# Reshaping a minibinder against Caulobacter UreE

The target was the urease accessory protein UreE from Caulobacter, or possibly one domain of it. The site ran from an arginine-rich helix, through a loop and a short helical turn, onto a β-strand.

Target sequence: MSKTSPPKPPQAPSVLFRREIEAAIAGGASAKKMTLRLTLNDGRRLRRDDTVPLEQISYRGGEMHFLGVRVLEGGVAVSVLDQSPRA

Starting minibinder, 67 residues: GNESSYLFAYKVEITDENGTLRSSYQAQFPEFTEEEIEEYEEFLEYLEILKRKAAKAGWKITIERLV

Here is the predicted structure of the unmutated complex.
Amino acid sequence: MSKTSPPKPPQAPSVLFRREIEAAIAGGASAKKMTLRLTLNDGRRLRRDDTVPLEQISYRGGEMHFLGVRVLEGGVAVSVLDQSPRA
Amino acid sequence: GNESSYLFAYKVEITDENGTLRSSYQAQFPEFTEEEIEEYEEFLEYLEILKRKAAKAGWKITIERLV
């Protein structure tokens, strides 16, 4: 018998970044001033994540927002929650 | 380009069970390079995911092709 389960997929972006967004907000950050910078793959995974209810996704000015945080896809090698204020 | 034409433009609206608009945006796809074809196909796949999630939530999704 196999000693290991099938490898778990990498932690889902929705789970990881919900936790990070909630922690940042609890620490006083504003969702409107953060940017979730995702790799293209993580952006696709977030959009395809069946555990993310539609209530957590919105579009403002043509941009996707997750939990009120603007999502930018591409341009990064590793997905990150960028808490720097936007201009 | 000049007055760049879009090959496809879509308006997507998501309305909850009470008739309240939750999301509204437009997606536009200019001339197709190979990269843009992939983006368009990913957008169409995403629309299907949105349709599934809207159906599961009891929300309405309206997808209107503008071009």

All the structures described here, and every gain, loss or tie, were computed rather than measured.

In the starting model, the binder's helix made salt bridges from E42, E45 and R52 to target R44, R48 and D50, respectively. Binder Y46 lay against target R47 and Y59, with binder Y25 also touching that tyrosine. Binder I14, K53 and W59 gathered around target L54. Each variant was made from, and compared with, the best design at that point, called the parent sequence.

## 1. A57→L and T62→V

A57→L with T62→V was predicted to give a tighter binder than the parent sequence. On the binder's helix, L57 reached target L54, which alanine had not, while strand position 62 stayed out of contact. The pose shifted, bringing binder S23, Y25 and A27 against target E55, S58 and Y59, at a cost that included the salt bridges to target R44 and D50. Added packing may explain the gain, and both substitutions were carried forward.

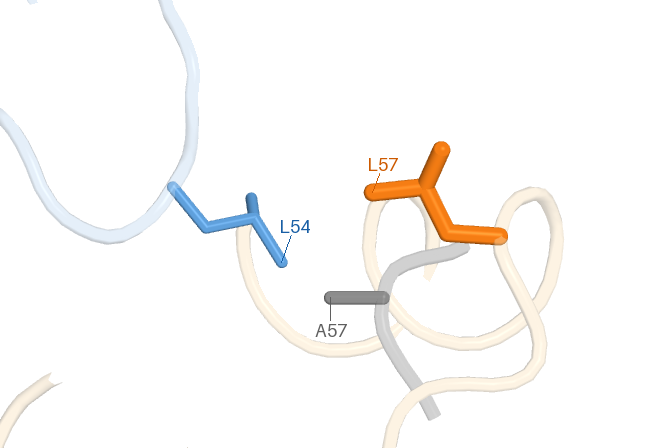
Binder A57→L beside target L54, with the old side chain gray, the new one orange and the target blue. Only one of the repeated predictions is pictured each time, with dashes for its possible hydrogen bonds; the text follows the consensus of the predictions, so the two can differ.

## 2. Y25→Q and Q28→N

Given Y25→Q and Q28→N, binding was expected to be about the same. On the binder's second strand, Q25 kept tyrosine's packing against target S58 and Y59 and added a hydrogen bond to the Y59 backbone. Binder position 28 still only grazed target G61 and G62. New hydrogen bonds may have offset packing lost around target L54 and E55. The parent sequence was retained.

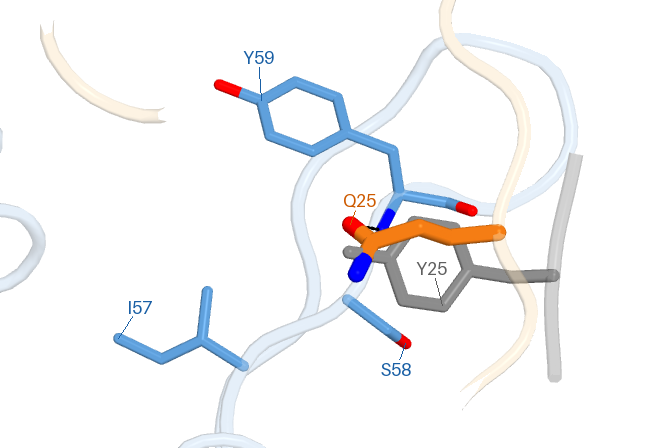
Binder Y25→Q with target I57, S58 and Y59.

## 3. I14→A and Q26→F

For I14→A with Q26→F, the computed verdict was a large loss. The variant could not be placed reliably and was dropped. Binder I14, on the first strand, had rested on target L54, whereas binder Q26 only brushed the target strand. Shortening the isoleucine plausibly uncovered that leucine, though the phenylalanine may have contributed.

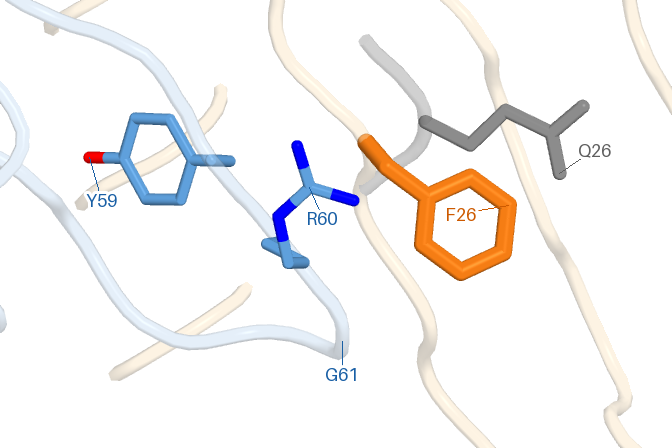
Binder Q26→F, overlaid on the parent's pose, with target Y59, R60 and G61.

## 4. Y25→W and K53→V

With Y25→W and K53→V, predicted affinity fell far below that of the parent sequence, which was kept. No convincing pose emerged. Binder K53 had reached from the helix to hydrogen-bond with the backbone of target D49 and V52, something a valine side chain cannot do. Tryptophan may also have been too bulky against target S58 and Y59.

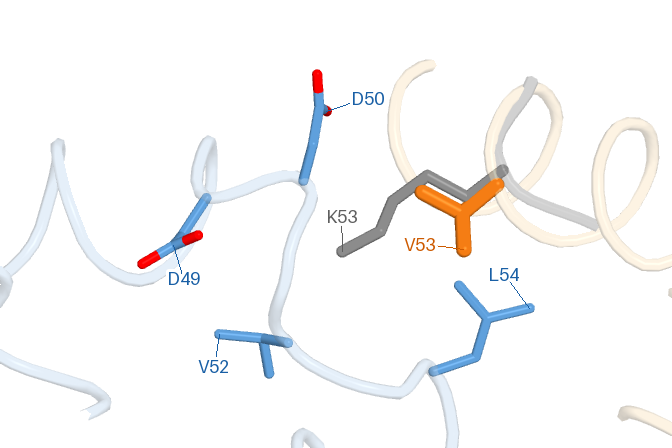
Binder K53→V, overlaid on the parent's pose, with target D49, D50, V52 and L54.

## 5. Y46→I and I49→W

The modelled outlook for Y46→I with I49→W was strongly negative, and the pair was discarded. On the binder's helix, Y46 had spanned target R47, I57 and Y59, and I49 had leaned on target R48. Isoleucine probably lacked the ring's reach, and tryptophan may have crowded the arginine, but there was no dependable pose to check.

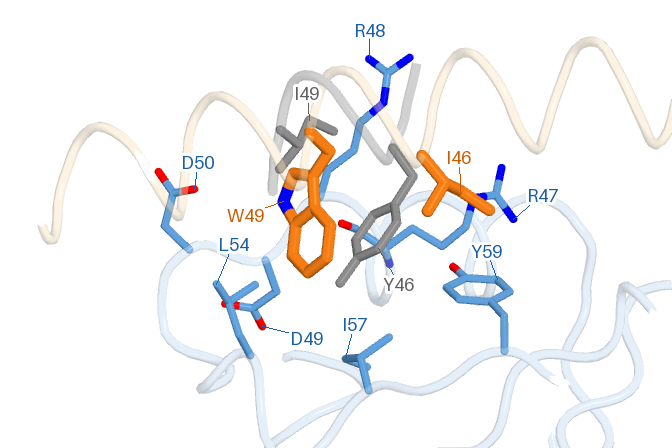
Binder Y46→I and I49→W with target residues including R47, R48, I57 and Y59.

## 6. F8→Y and Q26→I

In a word, the prediction for F8→Y with Q26→I was neutral. Binder position 8, on the first strand, made no lasting contact with either ring. Binder I26, like the glutamine, only skimmed target Y59, R60 and G61. Both side chains appeared peripheral, and the parent sequence stood.

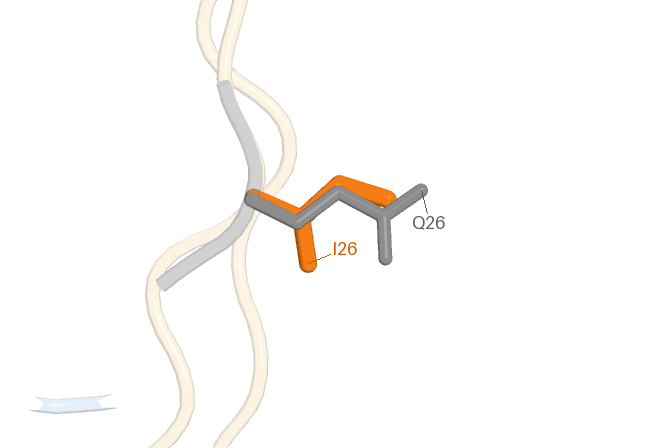
Binder Q26→I, with no target residue near enough to draw.

## 7. S4→A and I37→R

S4→A with I37→R likely tightened binding, according to the model. Neither binder position, 4 in a loop or 37 in the helix, held a target contact before or after. Elsewhere, binder W59 replaced S23 against target E55, and binder L57 eased off target L54. Binder E42 also lost its like-charge approach to target E73, but that had happened without benefit in variant 6. The contacts therefore left the gain unexplained. This variant became the parent sequence.

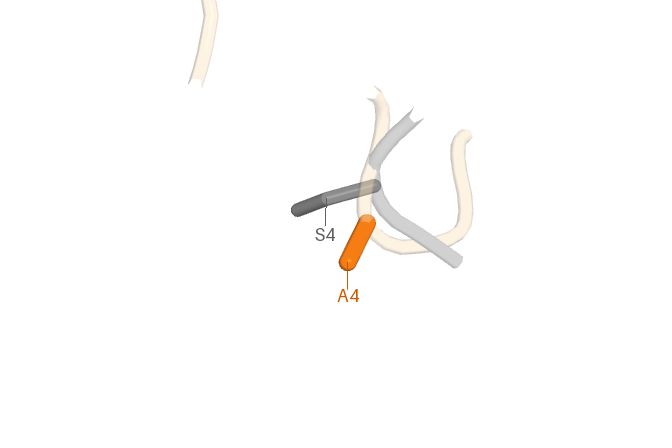
Binder S4→A, with no target residue within drawing range.

## 8. R22→K and A27→Y

Given R22→K and A27→Y, the model expected much weaker binding. It found no reliable pose, and neither substitution was kept. On the binder's second strand, R22 had formed a salt bridge with target E55, and A27 had sat against target Y59. Lysine preserves the charge but not arginine's forked geometry, and tyrosine may have overfilled a space suited to a methyl group.

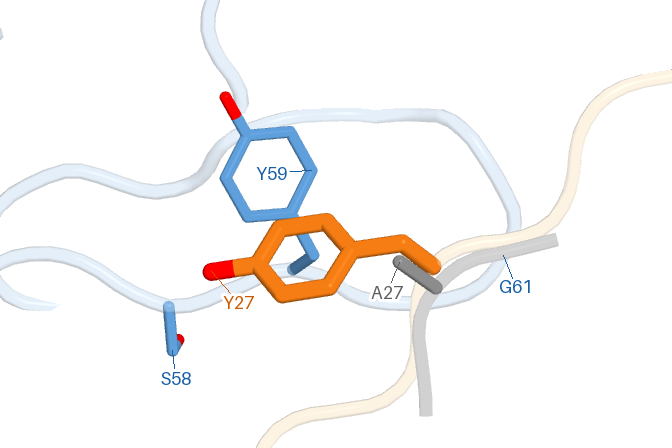
Binder A27→Y, overlaid on the parent's pose, with target S58, Y59 and G61.

## 9. R22→H and Q28→K

The computed verdict on R22→H with Q28→K was a heavy loss, so the parent sequence remained. In a shifted pose, binder H22 hydrogen-bonded to the backbone of target L54 and I57 but lacked arginine's salt bridge to target E55. Binder Q28 had by now made main-chain hydrogen bonds with target G61 and G62, and K28 lost them. Since lysine has the same backbone, this suggested displacement of the strand.

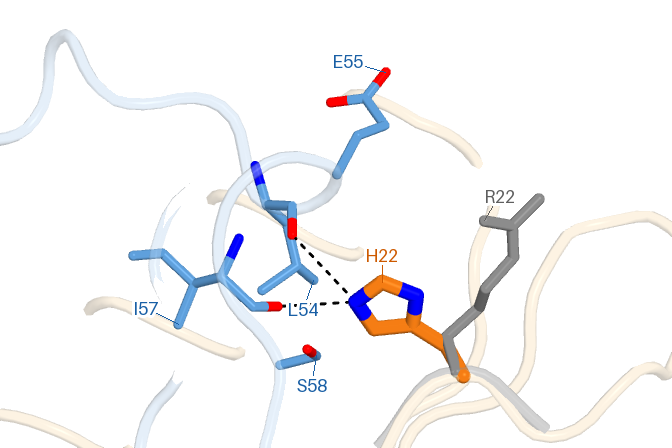
Binder R22→H, with the parent overlaid on the new pose, beside target L54, E55, I57 and S58.

## 10. Q26→T and Y46→R

After Q26→T and Y46→R, predicted affinity was sharply diminished. The variant had no trustworthy placement and was set aside. Binder position 26 was marginal and had tolerated isoleucine, which cast more suspicion on position 46. Arginine there would remove the ring lying against target I57 and Y59 and bring positive charge toward target R47 and R48.

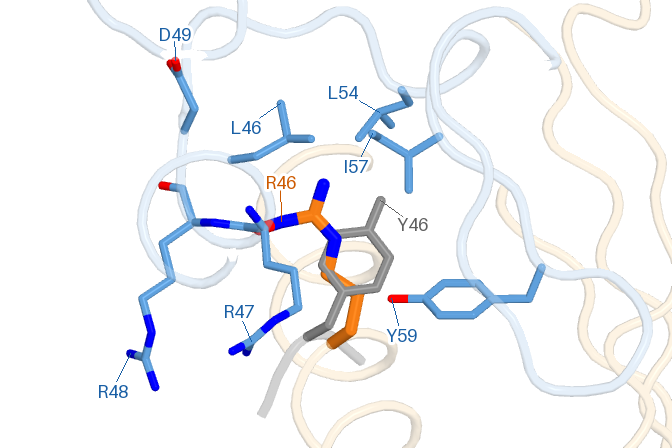
Binder Y46→R with target residues including R47, R48, I57 and Y59.

## 11. F43→H and L57→A

For F43→H with L57→A, the predicted outlook was much poorer, and both were left behind. On the binder's helix, F43 had contacted target Y59, but the more polar histidine did not. Binder position 57 merely went from grazing target L54 to grazing E55. The pose moved and binder R22 lost its salt bridge, possibly because hydrophobic support had weakened.

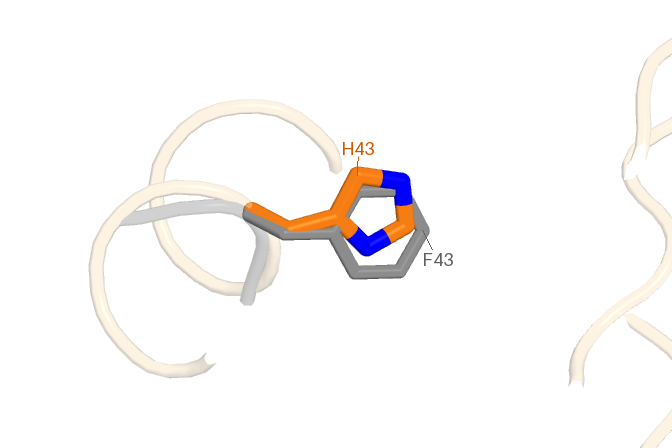
Binder F43→H, with the parent overlaid on the new pose and no target residue near enough to draw.

## 12. F29→L and W59→H

Put briefly, F29→L with W59→H was predicted to be far worse. No credible pose was found, and the parent sequence stayed. Binder F29, on the second strand, had only brushed target G62, but binder W59 had covered target L54 and E55 from a loop. Histidine's smaller, more polar ring probably covered them less well, although either substitution could have disturbed the fold.

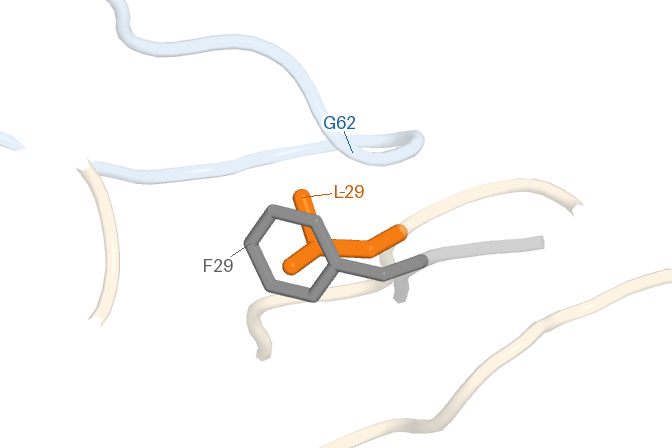
Binder F29→L near target G62.

## 13. Y25→F and A27→V

Y25→F with A27→V was predicted to make a looser binder and was not adopted. Without the hydroxyl, binder F25 still touched target Y59 but no longer S58, and binder V27 lost alanine's contact with target Y59. The shifted pose restored the salt bridge from binder R52 to target D50, but broke the links from binder R22 and Q28 to target E55 and G61. As in variant 8, extra bulk at position 27 may have unseated the strand.

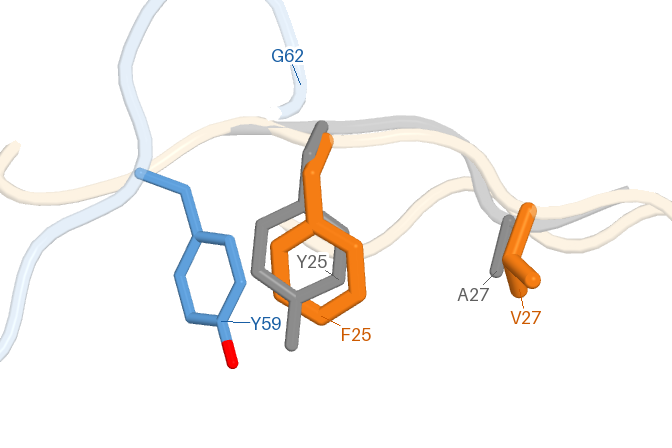
Binder Y25→F and A27→V, with the parent overlaid on the new pose, near target Y59 and G62.

## 14. Y25→N and A54→W

Given Y25→N and A54→W, expected binding was greatly reduced. The placement was uncertain, and the variant was dropped. Asparagine may have been too short to lie along target S58 and Y59 as tyrosine and glutamine had. Alternatively, tryptophan may not have fitted on the binder's helix, where A54 had just reached target L54.

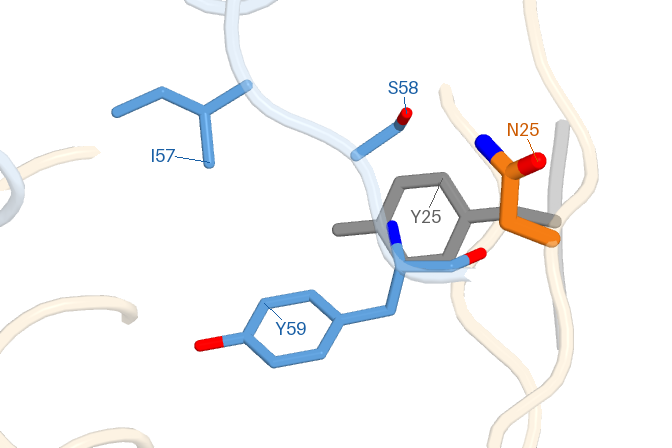
Binder Y25→N, overlaid on the parent's pose, with target I57, S58 and Y59.

## 15. E13→R and E31→T

For E13→R with E31→T, the computed verdict was a large gain. Neither binder position, 13 on the first strand or 31 in a loop, engaged the target before or after. The only new contact was binder F29 against target Y59, which hardly explained so much. Removing negative charge from an acidic binder might have steadied its fold. Both substitutions entered the parent sequence.

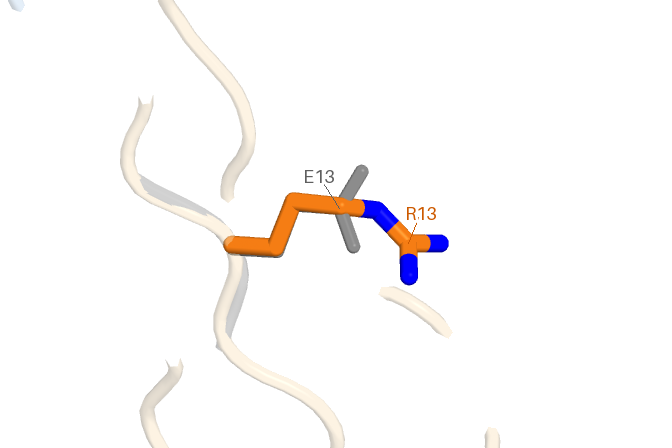
Binder E13→R, with no target residue close enough to show.

## 16. E42→Y and F43→L

With E42→Y and F43→L, predicted affinity dropped steeply, and the parent sequence was kept. No reliable complex formed in the model. Binder E42 had lain against target R44 and formed salt bridges with target R47 and R48, which neutral tyrosine cannot reproduce. Next to it, leucine removed an aromatic partner of target Y59. Either loss could have mattered.

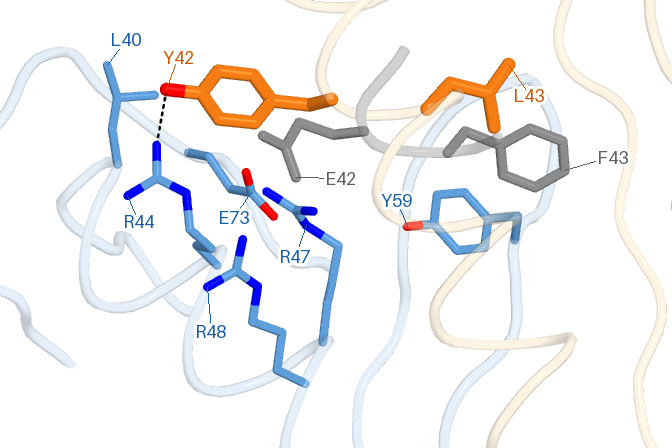
Binder E42→Y and F43→L with target residues including R44, R47, R48 and Y59.

## 17. K53→Y and A54→L

The modelled outlook for K53→Y with A54→L was very unfavorable. The pose was unresolved, and the pair was rejected. Binder K53 had lain along target D50 and L54 while donating hydrogen bonds to the target loop's backbone. A rigid tyrosine probably could not do both, and the adjacent leucine may have added crowding.

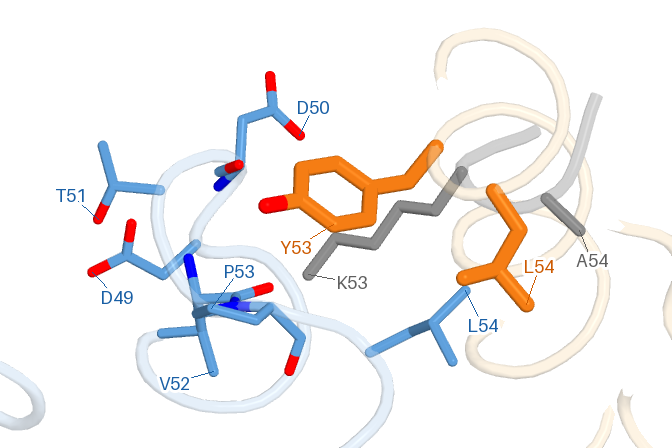
Binder K53→Y and A54→L, overlaid on the parent's pose, with target D49 through L54.

## 18. F43→L and A54→M

In short, the prediction for F43→L with A54→M was much worse. The variant lacked a dependable pose and was not kept. It took the binder's F43 ring away from target Y59 and put a longer side chain near target L54. Both kinds of change had accompanied earlier losses, but neither was tested alone.

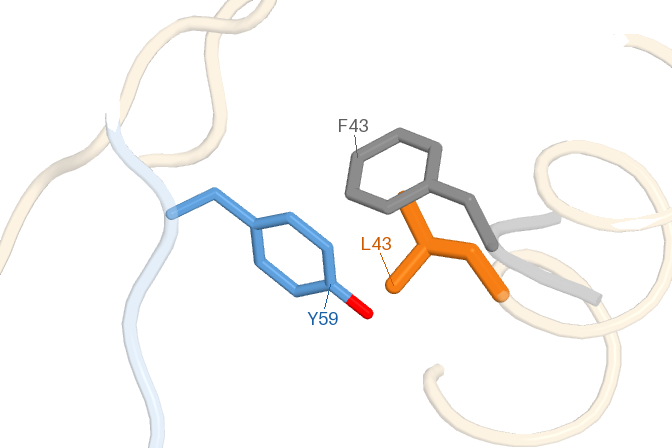
Binder F43→L, overlaid on the parent's pose, beside target Y59.

## The resulting design

Variant 15 was the best overall, predicted to bind far better than the start and with a confidently modelled interface. It carried S4→A, E13→R, E31→T, I37→R, A57→L and T62→V.

Final sequence: GNEASYLFAYKVRITDENGTLRSSYQAQFPTFTEEEREEYEEFLEYLEILKRKAAKLGWKIVIERLV

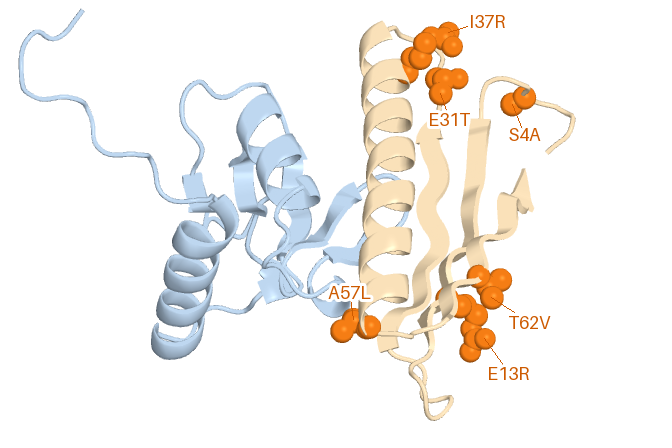
The final complex, with the target pale blue, the binder pale orange and side chains that differ from the start as orange spheres.

## What the predictions favored

Substitutions always came in pairs, so preferences at single positions remain inferences. The gains came mostly from changes away from the interface, with the main contact residues left intact.

Facing target R44, R47 and R48, the predictions favored acidic side chains at binder E42 and E45, with aliphatic I49 alongside. Around target Y59, they favored aromatic rings at binder F43 and Y46, joined by F29, and a small residue at A27. Binder position 25 accepted tyrosine or glutamine. The binder's second strand was held at one end by R22 pairing with target E55, and at the other by the Q28 backbone meeting target G61 and G62. Target L54 was best served by hydrophobic cover from binder I14, L50 and W59, with the long, flexible binder K53 reaching the neighboring target backbone.

The changes to avoid, on these predictions, were enlarging binder A27 or A54, shrinking I14 or W59, replacing the rings of F43 or Y46, and exchanging the charged side chains of R22, E42 or K53.